The surface covered here is a patch of loops on a HicB family antitoxin from Mycobacteriaceae, bordered by a strand and a helix, where exposed hydrophobic side chains lie among charged ones. The binder is an antibody Fv.

Target sequence: MEHHYTYRVEWSDERYEYTARCLEIRGLWVAAPTAQQALAMIEAEVEQNLRSNEELGLPLPTPLTEQNFSGRFMVRTSPSLHARLMVEATEQGVSLNQWVVQKLVDRRPSLDW

Starting design: VH: EVHLLESGGNLVQPGGSLRLSCAASGFTFGNREISWVRQAPGKGLEWVSGVKLNNGYVDYADAVKGRFTITRDNSKNTLYLQMNSLRAEDTAIYYCAKIHFVPNTSLFLSWGQGTLVTVSS VL: DIQMTQSPSSLSASVGDRVTITCQASQDIDTELAWYQQKPGKAPELRIYDAKKLLTGVPSRFSGSGSGTDFTFTISSLQPEDIATYYCQQTYNYPFTFGPGTKVDIK

In silico complex, binder last:
């Protein structure tokens, strides 16, 4: 069965090789001399990991691109940052949630895609 | 089915050396992660070292850095722990454990039976 | 390194009692916490992973909860075969560290 997982392949100066990882399975990564080899290796490792986990009754990941995100999640922060955000939101006349969302949106990615 | 078998535990004097083996079966050794975990008599569990088998990345607990070296032989599906400059506090049962990867975390699901290392004059 | 603590270090309870063990991490580990049962002379056995997920075959009297830094392991009705030492372990970051253990005995 084909799974539509998300892979990241990048050069590692430390290893002098390409590394590849599957974003849905933290901790599983490979290294190879070329990007194409690294991608082929991580796909094979993921397939083997899924097969092993099925045999052991362990859970399989849902592909990130196929998950249904509600837009609701919990953020844990320091009491001092929580208080600061509350004061700032009050000063701006908005809810804490609205203020936090504005702060998250204001920061653009530093890398062009 | 994953099986792990430790061997090489023995009585050694302080300052001595010993090499432990972890023979693995039931999975392709080269693209997995295995750790050594030890337990001193009557004490708790202590992670010692681990290797990501697919890339050779190795890490060690501070207490053993510079004295212990983890190596592997993929053709024999065997992991080795070379222990040098042994001290009395290294006395323990040494387990090898295979990490299994699931969504959001890693598991130490598969453990060997352990091998006893005693460091004593 | 992430330091793990457990409380209590030991306890005695009667068969049928509810037993609760707590575990704290020195930093936020999300839900990457496992609980192991170790009987004398045996290797540890995983019971709960990802803070609250039971392995297939683990009795339903075992449960786990928590996230962030504070975690709880519960045996809802202690049985004689539950006599063991219980360890928490974080699997968030290397080195994967264990708590010091909680010895559970029957009165």
């Amino acid at each position: 069965m084909e799974h539509h997982y998300t892979y990241r392949v990048e050069w590692s100066d430390e290893r002098y090789e390409y590394t590849a990882r599957c974003l849905e399975i933290r901790g599983l990564w490979v290294a190879a001399p070329t990007a194409q080899q690294a991608l082929a290796m991580i796909e094979a490792e993921v397939e083997q990991n899924l097969r092993s986990n099925e045999e052991l009754g362990l859970p399989l990941p849902t592909p990130l691109t196929e998950q249904n995100f509600s837009g609701r999640f919990m953020v844990r922060t320091s009491p001092s940052l929580h208080a600061r955000l509350m004061v700032e939101a009050t000063e701006q006349g908005v809810s804490l949630n609205q203020w936090v969302v504005q702060k998250l949106v204001d920061r653009r990615p530093s890398l062009d895609w | 089915e994953v099986h792990l078998l430790e061997s090489g535990g023995n009585l050694v004097q302080p300052g001595g050396s010993l090499r432990l083996s972890c023979a693995a079966s039931g999975f392709t050794f080269g693209n997995r992660e295995i750790s050594w975990v030890r337990q001193a008599p009557g004490k708790g569990l202590e992670w010692v070292s681990g290797v990501k088998l697919n890339n050779g990345y190795v890490d060690y607990a501070d207490a053993v850095k510079g004295r212990f070296t983890i190596t592997r032989d993929n053709s024999k599906n065997t992991l080795y722990l070379q222990m040098n400059s042994l001290r009395a506090e290294d006395t323990a049962i040494y387990y090898c454990a295979k990490i299994h990867f699931v969504p959001n975390t890693s598991l130490f699901l598969s453990w060997g039976q352990g091998t006893l290392v005693t460091v004593s004059s | 390194d992430i330091q793990m603590t457990q409380s209590p270090s030991s306890l005695s309870a009667s068969v049928g009692d509810r037993v609760t063990i707590t575990c704290q991490a020195s930093q936020d580990i999300d839900t990457e916490l496992a609980w192991y049962q170790q009987k004398p002379g045996k290797a540890p056995e995983l019971r709960i992973y990802d803070a609250k997920k039971l392995l297939t075959g683990v009795p339903s009297r075992f449960s786990g909860s928590g996230s962030g830094t504070d975690f709880t392991f519960t045996i809802s009705s202690l049985q004689p075969e539950d006599i063991a030492t219980y360890y928490c372990q974080q699997t968030y970051n290397y080195p994967f560290t264990f708590g010091p253990g909680t010895k559970v005995d029957i009165k």

Numbering runs sequentially along each chain, without an antibody numbering scheme. Binder residues are marked heavy or light, and unmarked residues are the target's. Nothing here is measured in a lab: every structure is predicted, and each effect is judged from the modelled interface. Each round alters the best design so far, the incumbent.

The first round makes the replacement heavy Y57R in CDR-H2, where the tyrosine rests against Trp29 on the target's strand. Computed binding goes down, and the starting design remains the incumbent. The variant cannot be placed confidently, but an aromatic ring plausibly suits Trp29 better than a flexible, charged chain.

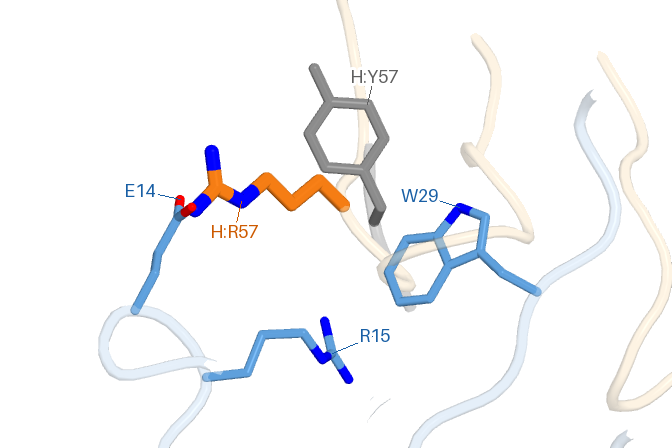
Heavy Y57R laid onto the earlier design's pose, with the old side chain gray, the new one orange, and target Glu14, Arg15 and Trp29 blue. Here and below, any dashes link polar atoms that lie close in one sampled model; a bond that most other predictions lack is treated as absent in the text.

Round two combines heavy R32S, heavy L109M and light Y49W. Heavy Arg32 forms a salt bridge with Glu45, heavy Leu109 grazes Leu56 and Leu58, and light Tyr49, a framework residue, lies against Pro59. The calculation disfavors the set, which is dropped. No reliable pose emerges, and no single replacement can be blamed.

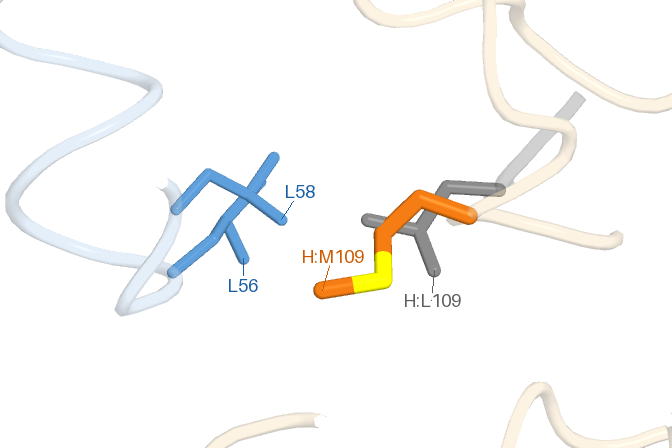
Heavy L109M beside target Leu56 and Leu58.

Round three pairs light Y49S with light L55R, changing the ring on Pro59 and a leucine that brushes Leu58. Computed binding falls, so the incumbent stays. The pose is uncertain, though polar side chains would probably cover this hydrophobic loop poorly.

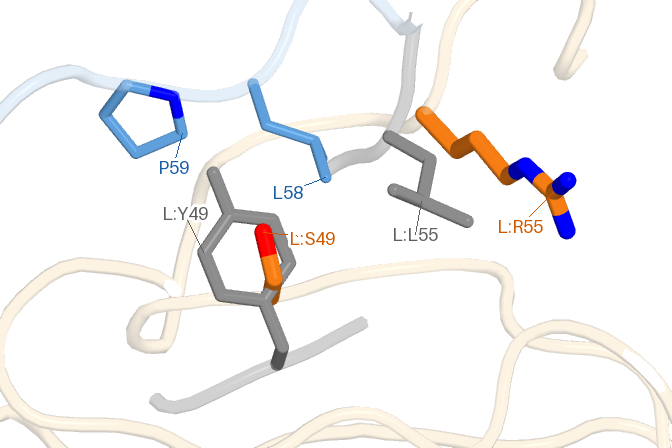
Light Y49S and L55R with target Leu58 and Pro59.

In round four, heavy S106I replaces a CDR-H3 serine that just reaches Arg26. It is favored by the calculation and joins the incumbent. The isoleucine has no consistent target contact, and heavy Phe101 loses its backbone hydrogen bond to Asn49, so the contacts do not explain the gain.

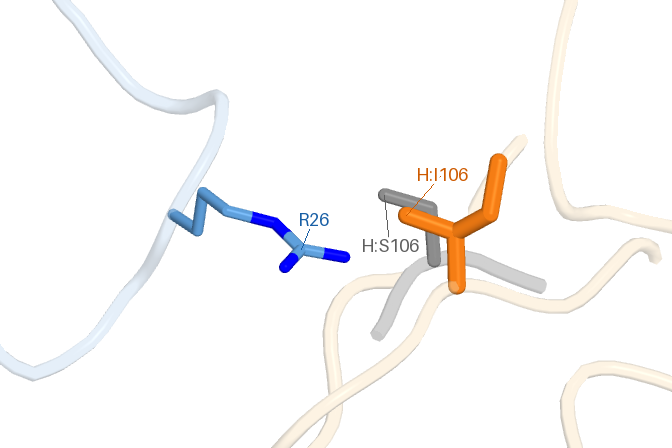
Heavy S106I near target Arg26.

Round five tries heavy N104I in the same loop, where the asparagine also skims Arg26. Computed binding drops sharply, and the asparagine is kept. The isoleucine still only skims Arg26, while light Tyr49 gains packing on Leu58 and light Thr56 loses its hydrogen bond to the Gly57 backbone. Asparagine adopts backbone angles that are hard for isoleucine, so loop shape may be the cause.

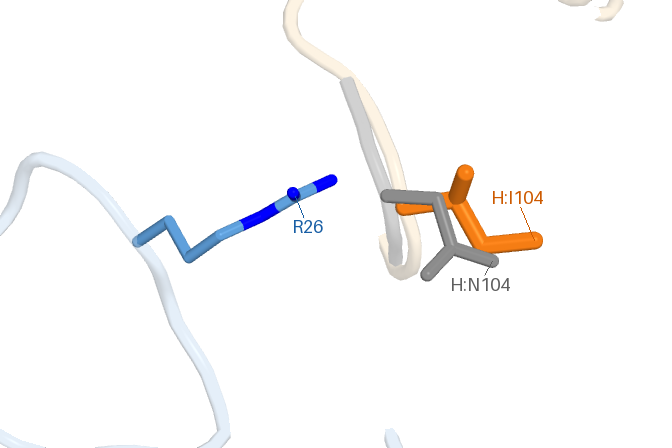
Heavy N104I near target Arg26.

Round six introduces light T91D in CDR-L3, at a threonine with no regular target contact. The calculation strongly disfavors it, and the incumbent is unchanged. Without a trustworthy pose the reason is unclear, although a carboxylate is generally costly to bury unless it finds a partner.

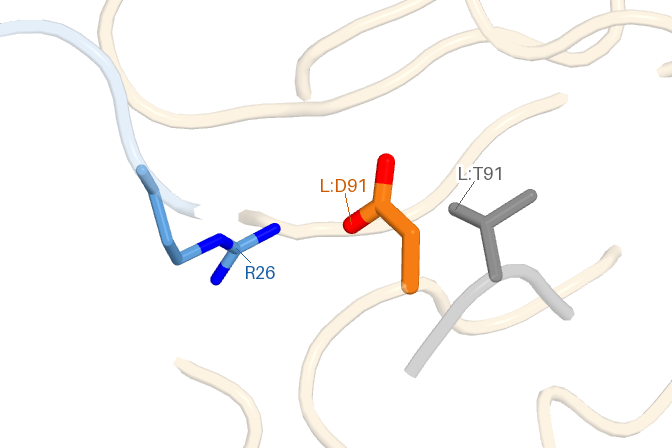
Light T91D with target Arg26.

Round seven combines heavy G56D, heavy P103G and light T91D. Heavy Gly56 grazes Arg15 and Trp29, heavy Pro103 packs against Pro59, Leu60 and Pro61, and light Thr91 has no steady contact. Computed binding goes up, and all three enter the incumbent.

Light Asp91 now makes a salt bridge and a backbone hydrogen bond with Arg26, and heavy Gly103 bonds to that arginine backbone to backbone. Heavy Asp56 has no steady contact, though its neighbors pack on Trp29 while losing backbone bonds to Trp29 and Arg15. The aspartate that was disfavored alone evidently depends on context, perhaps because glycine lets CDR-H3 settle around Arg26.

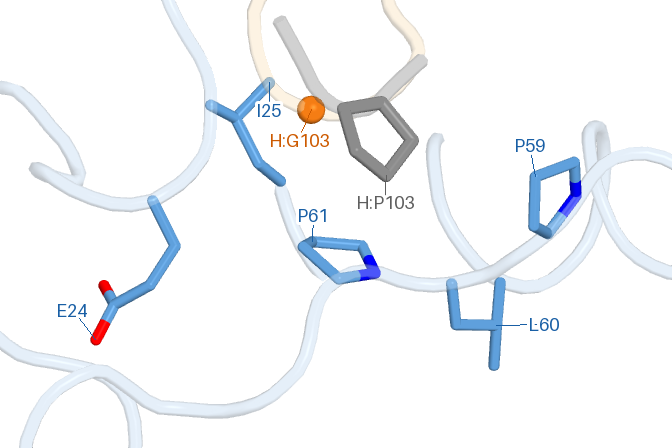
Heavy P103G among target Glu24, Ile25, Pro59, Leu60 and Pro61.

Round eight makes heavy G103P and light E32Y. The glycine holds the backbone of Arg26, and the glutamate pairs with its charge. The pair is disfavored by the calculation and discarded. The proline returns to Pro59, Leu60 and Pro61, the tyrosine packs on Arg26, and light Tyr92 loses its backbone bond to Arg26. Packing seems a poor exchange for these polar contacts.

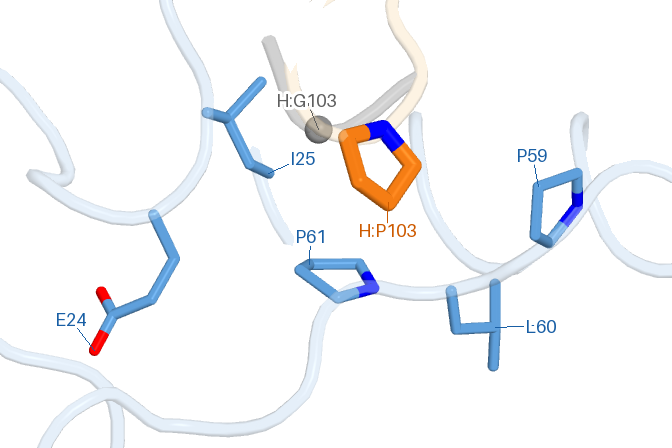
Heavy G103P with target Glu24, Ile25 and Pro59 through Pro61.

In round nine, heavy R32M changes the CDR-H1 arginine that pairs with Glu45 and leans on Gln48. Computed binding is essentially level, and the incumbent keeps arginine. Methionine only grazes Gln48, suggesting that the salt bridge adds little, as is common when water competes for the charges.

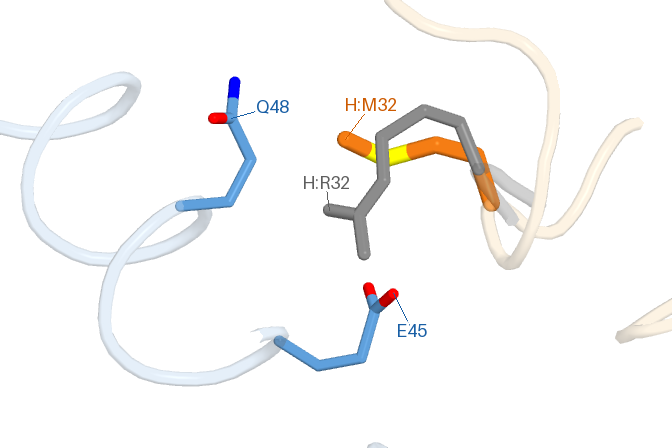
Heavy R32M facing target Glu45 and Gln48.

Round ten tests light Y92R, where the tyrosine's backbone hydrogen bonds to Arg26. The calculation has no clear preference, so tyrosine stays. Arginine makes the same bond, probably because a main-chain contact asks little of the side chain.

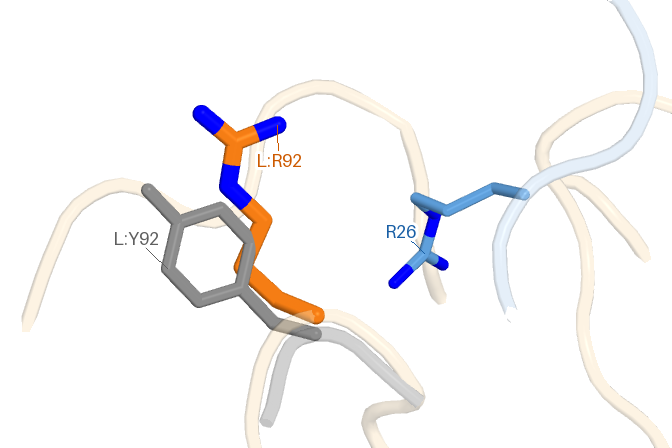
Light Y92R next to target Arg26.

Round eleven brings together heavy R32H, G103Y and L109V. The old residues contact, respectively, Glu45 and Gln48, the Arg26 backbone, and Leu56. Computed binding falls steeply, and none is retained. There is no dependable pose; a bulky ring in place of glycine is a reasonable suspect, but it is not tested alone.

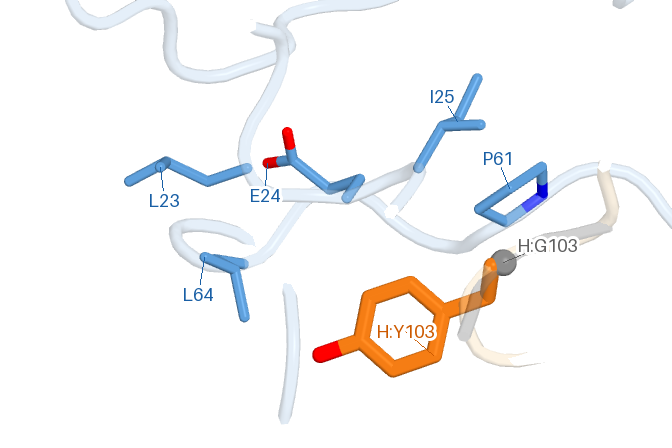
Heavy G103Y with target Leu23, Glu24, Ile25, Pro61 and Leu64.

Round twelve makes heavy G103P by itself, at the glycine bonded to the Arg26 backbone. It is heavily disfavored by the calculation, and glycine stays. The model finds no convincing pose. Proline is rigid and lacks an amide hydrogen, and although the starting design accommodates it, it appears to suit a design carrying light Asp91 poorly, as in round six. Why the loss is milder alongside light E32Y is unexplained.

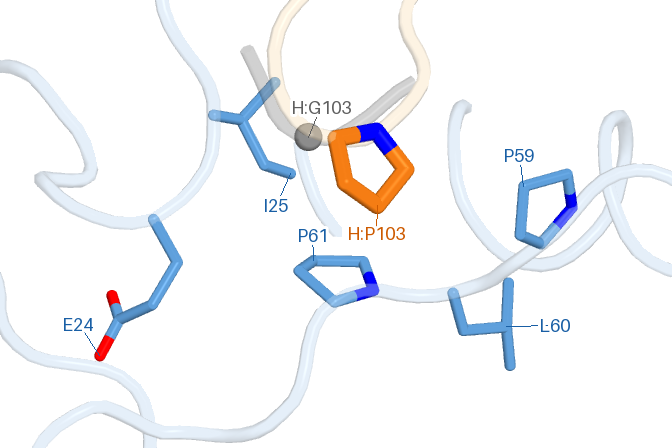
Heavy G103P near target Glu24, Ile25, Pro59, Leu60 and Pro61.

Round thirteen combines heavy V102W, light D91K and light Y92E. The valine sits on Leu58 and Pro59, while both light residues bond to Arg26. Computed binding goes down, leaving the incumbent in place. Tryptophan keeps the packing and adds a hydrogen bond to the Pro59 backbone, and the new glutamate pairs with Arg76. However, the lysine has no steady contact, and light Glu32 and heavy Ile106 also let go of Arg26. Losing that arginine likely outweighs the additions.

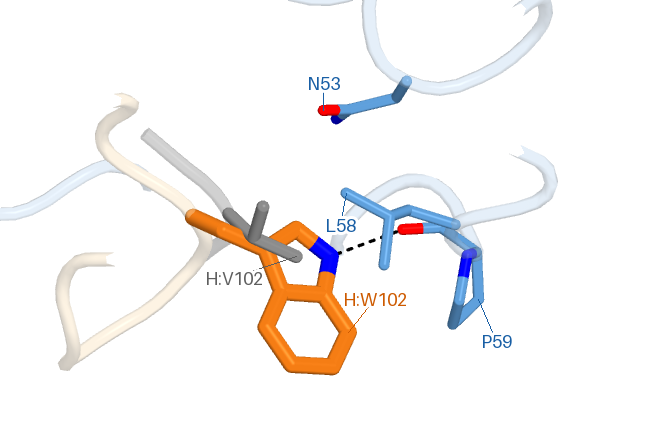
Heavy V102W with target Asn53, Leu58 and Pro59.

In round fourteen, heavy T105L replaces a threonine at the fringe of Arg26. The calculation disfavors it, and it is set aside. Leucine finds no lasting contact, and others shift: heavy Phe101 trades Ile25 for Arg26, and heavy Leu53 leaves Trp29. The larger side chain may disturb the loop while covering nothing.

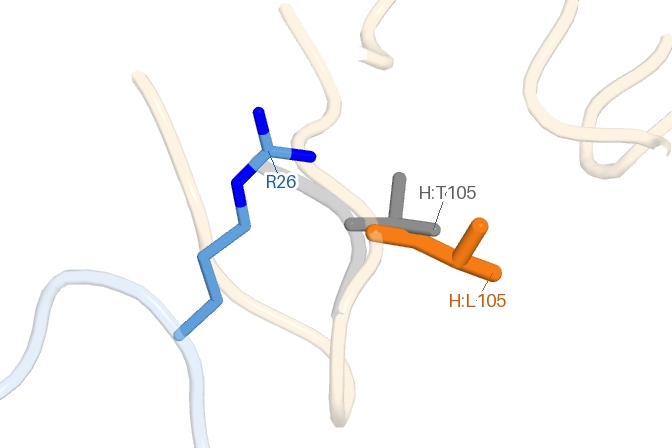
Heavy T105L near target Arg26.

Round fifteen makes heavy F101G. This phenylalanine packs against Ile25, Gly27 and Leu28, and its backbone bonds to Asn49 and Asn53 on the helix. Computed binding goes down a long way, so phenylalanine is kept. Glycine retains only the Asn49 bond, and contacts as far off as heavy Tyr57 on Trp29 and light Glu32 on Arg26 disappear. The ring probably anchors the whole pose.

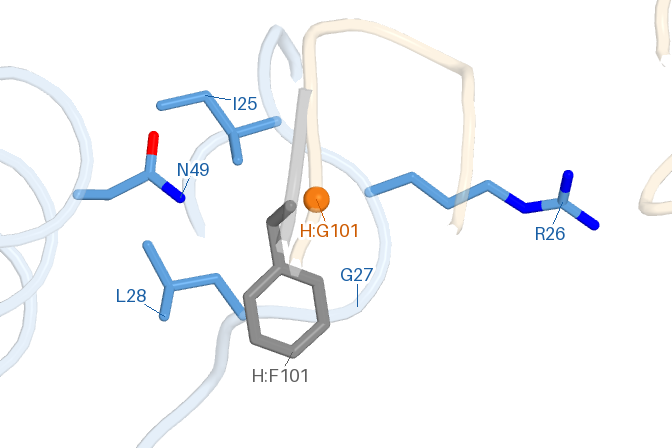
Heavy F101G with target Ile25, Arg26, Gly27, Leu28 and Asn49.

Round sixteen pairs heavy H100T with heavy T105S. The histidine brushes Ser52, Asn53 and Leu56, and the threonine brushes Arg26. The pair is favored by the calculation and becomes part of the incumbent. Heavy Thr100 grazes Asn53 and Leu58, heavy Ser105 has no steady contact, and light Ser67 gains a hydrogen bond to Arg76 while some packing elsewhere is lost. Smaller side chains may ease the loop's fit, but neither can be credited separately.

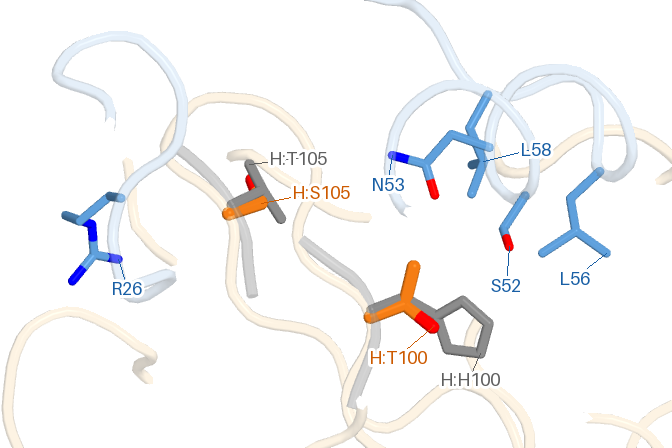
Heavy H100T and T105S with target Arg26, Ser52, Asn53, Leu56 and Leu58.

This last incumbent is the best design overall, with a confidently modelled interface and computed binding far above the start. It carries heavy G56D, H100T, P103G, T105S and S106I, and light T91D.

Final design: VH: EVHLLESGGNLVQPGGSLRLSCAASGFTFGNREISWVRQAPGKGLEWVSGVKLNNDYVDYADAVKGRFTITRDNSKNTLYLQMNSLRAEDTAIYYCAKITFVGNSILFLSWGQGTLVTVSS VL: DIQMTQSPSSLSASVGDRVTITCQASQDIDTELAWYQQKPGKAPELRIYDAKKLLTGVPSRFSGSGSGTDFTFTISSLQPEDIATYYCQQDYNYPFTFGPGTKVDIK

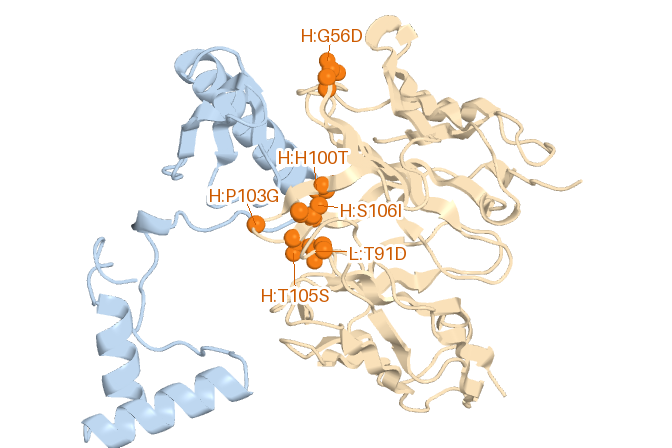
The final complex, with the target pale blue, the binder pale orange, and side chains that differ from the start as orange spheres.

The predictions favor a binder that surrounds the target's Arg26. Acidic side chains at light 32 and 91 meet its charge, the backbones of heavy 103 and 104 and light 91 and 92 hydrogen bond to it, and heavy Ile106 now packs against it. In this arrangement heavy 103 needs glycine, with asparagine preferred to isoleucine at heavy 104.

Around that center, the calculation favors an aromatic anchor at heavy 101 over Gly27 and Leu28, and tyrosine at heavy 57 against Trp29. Hydrophobic cover for Leu58 and Pro59 comes from heavy Val102 and light Tyr49. Heavy 32 and light 92 each tolerate a quite different side chain, and small polar residues at heavy 100 and 105 are favored together. The predictions argue against stripping the aromatic contacts, putting bulky hydrophobic residues at heavy 104 or 105, pairing light Asp91 with heavy Pro103, or giving up the hold on Arg26 for contacts elsewhere.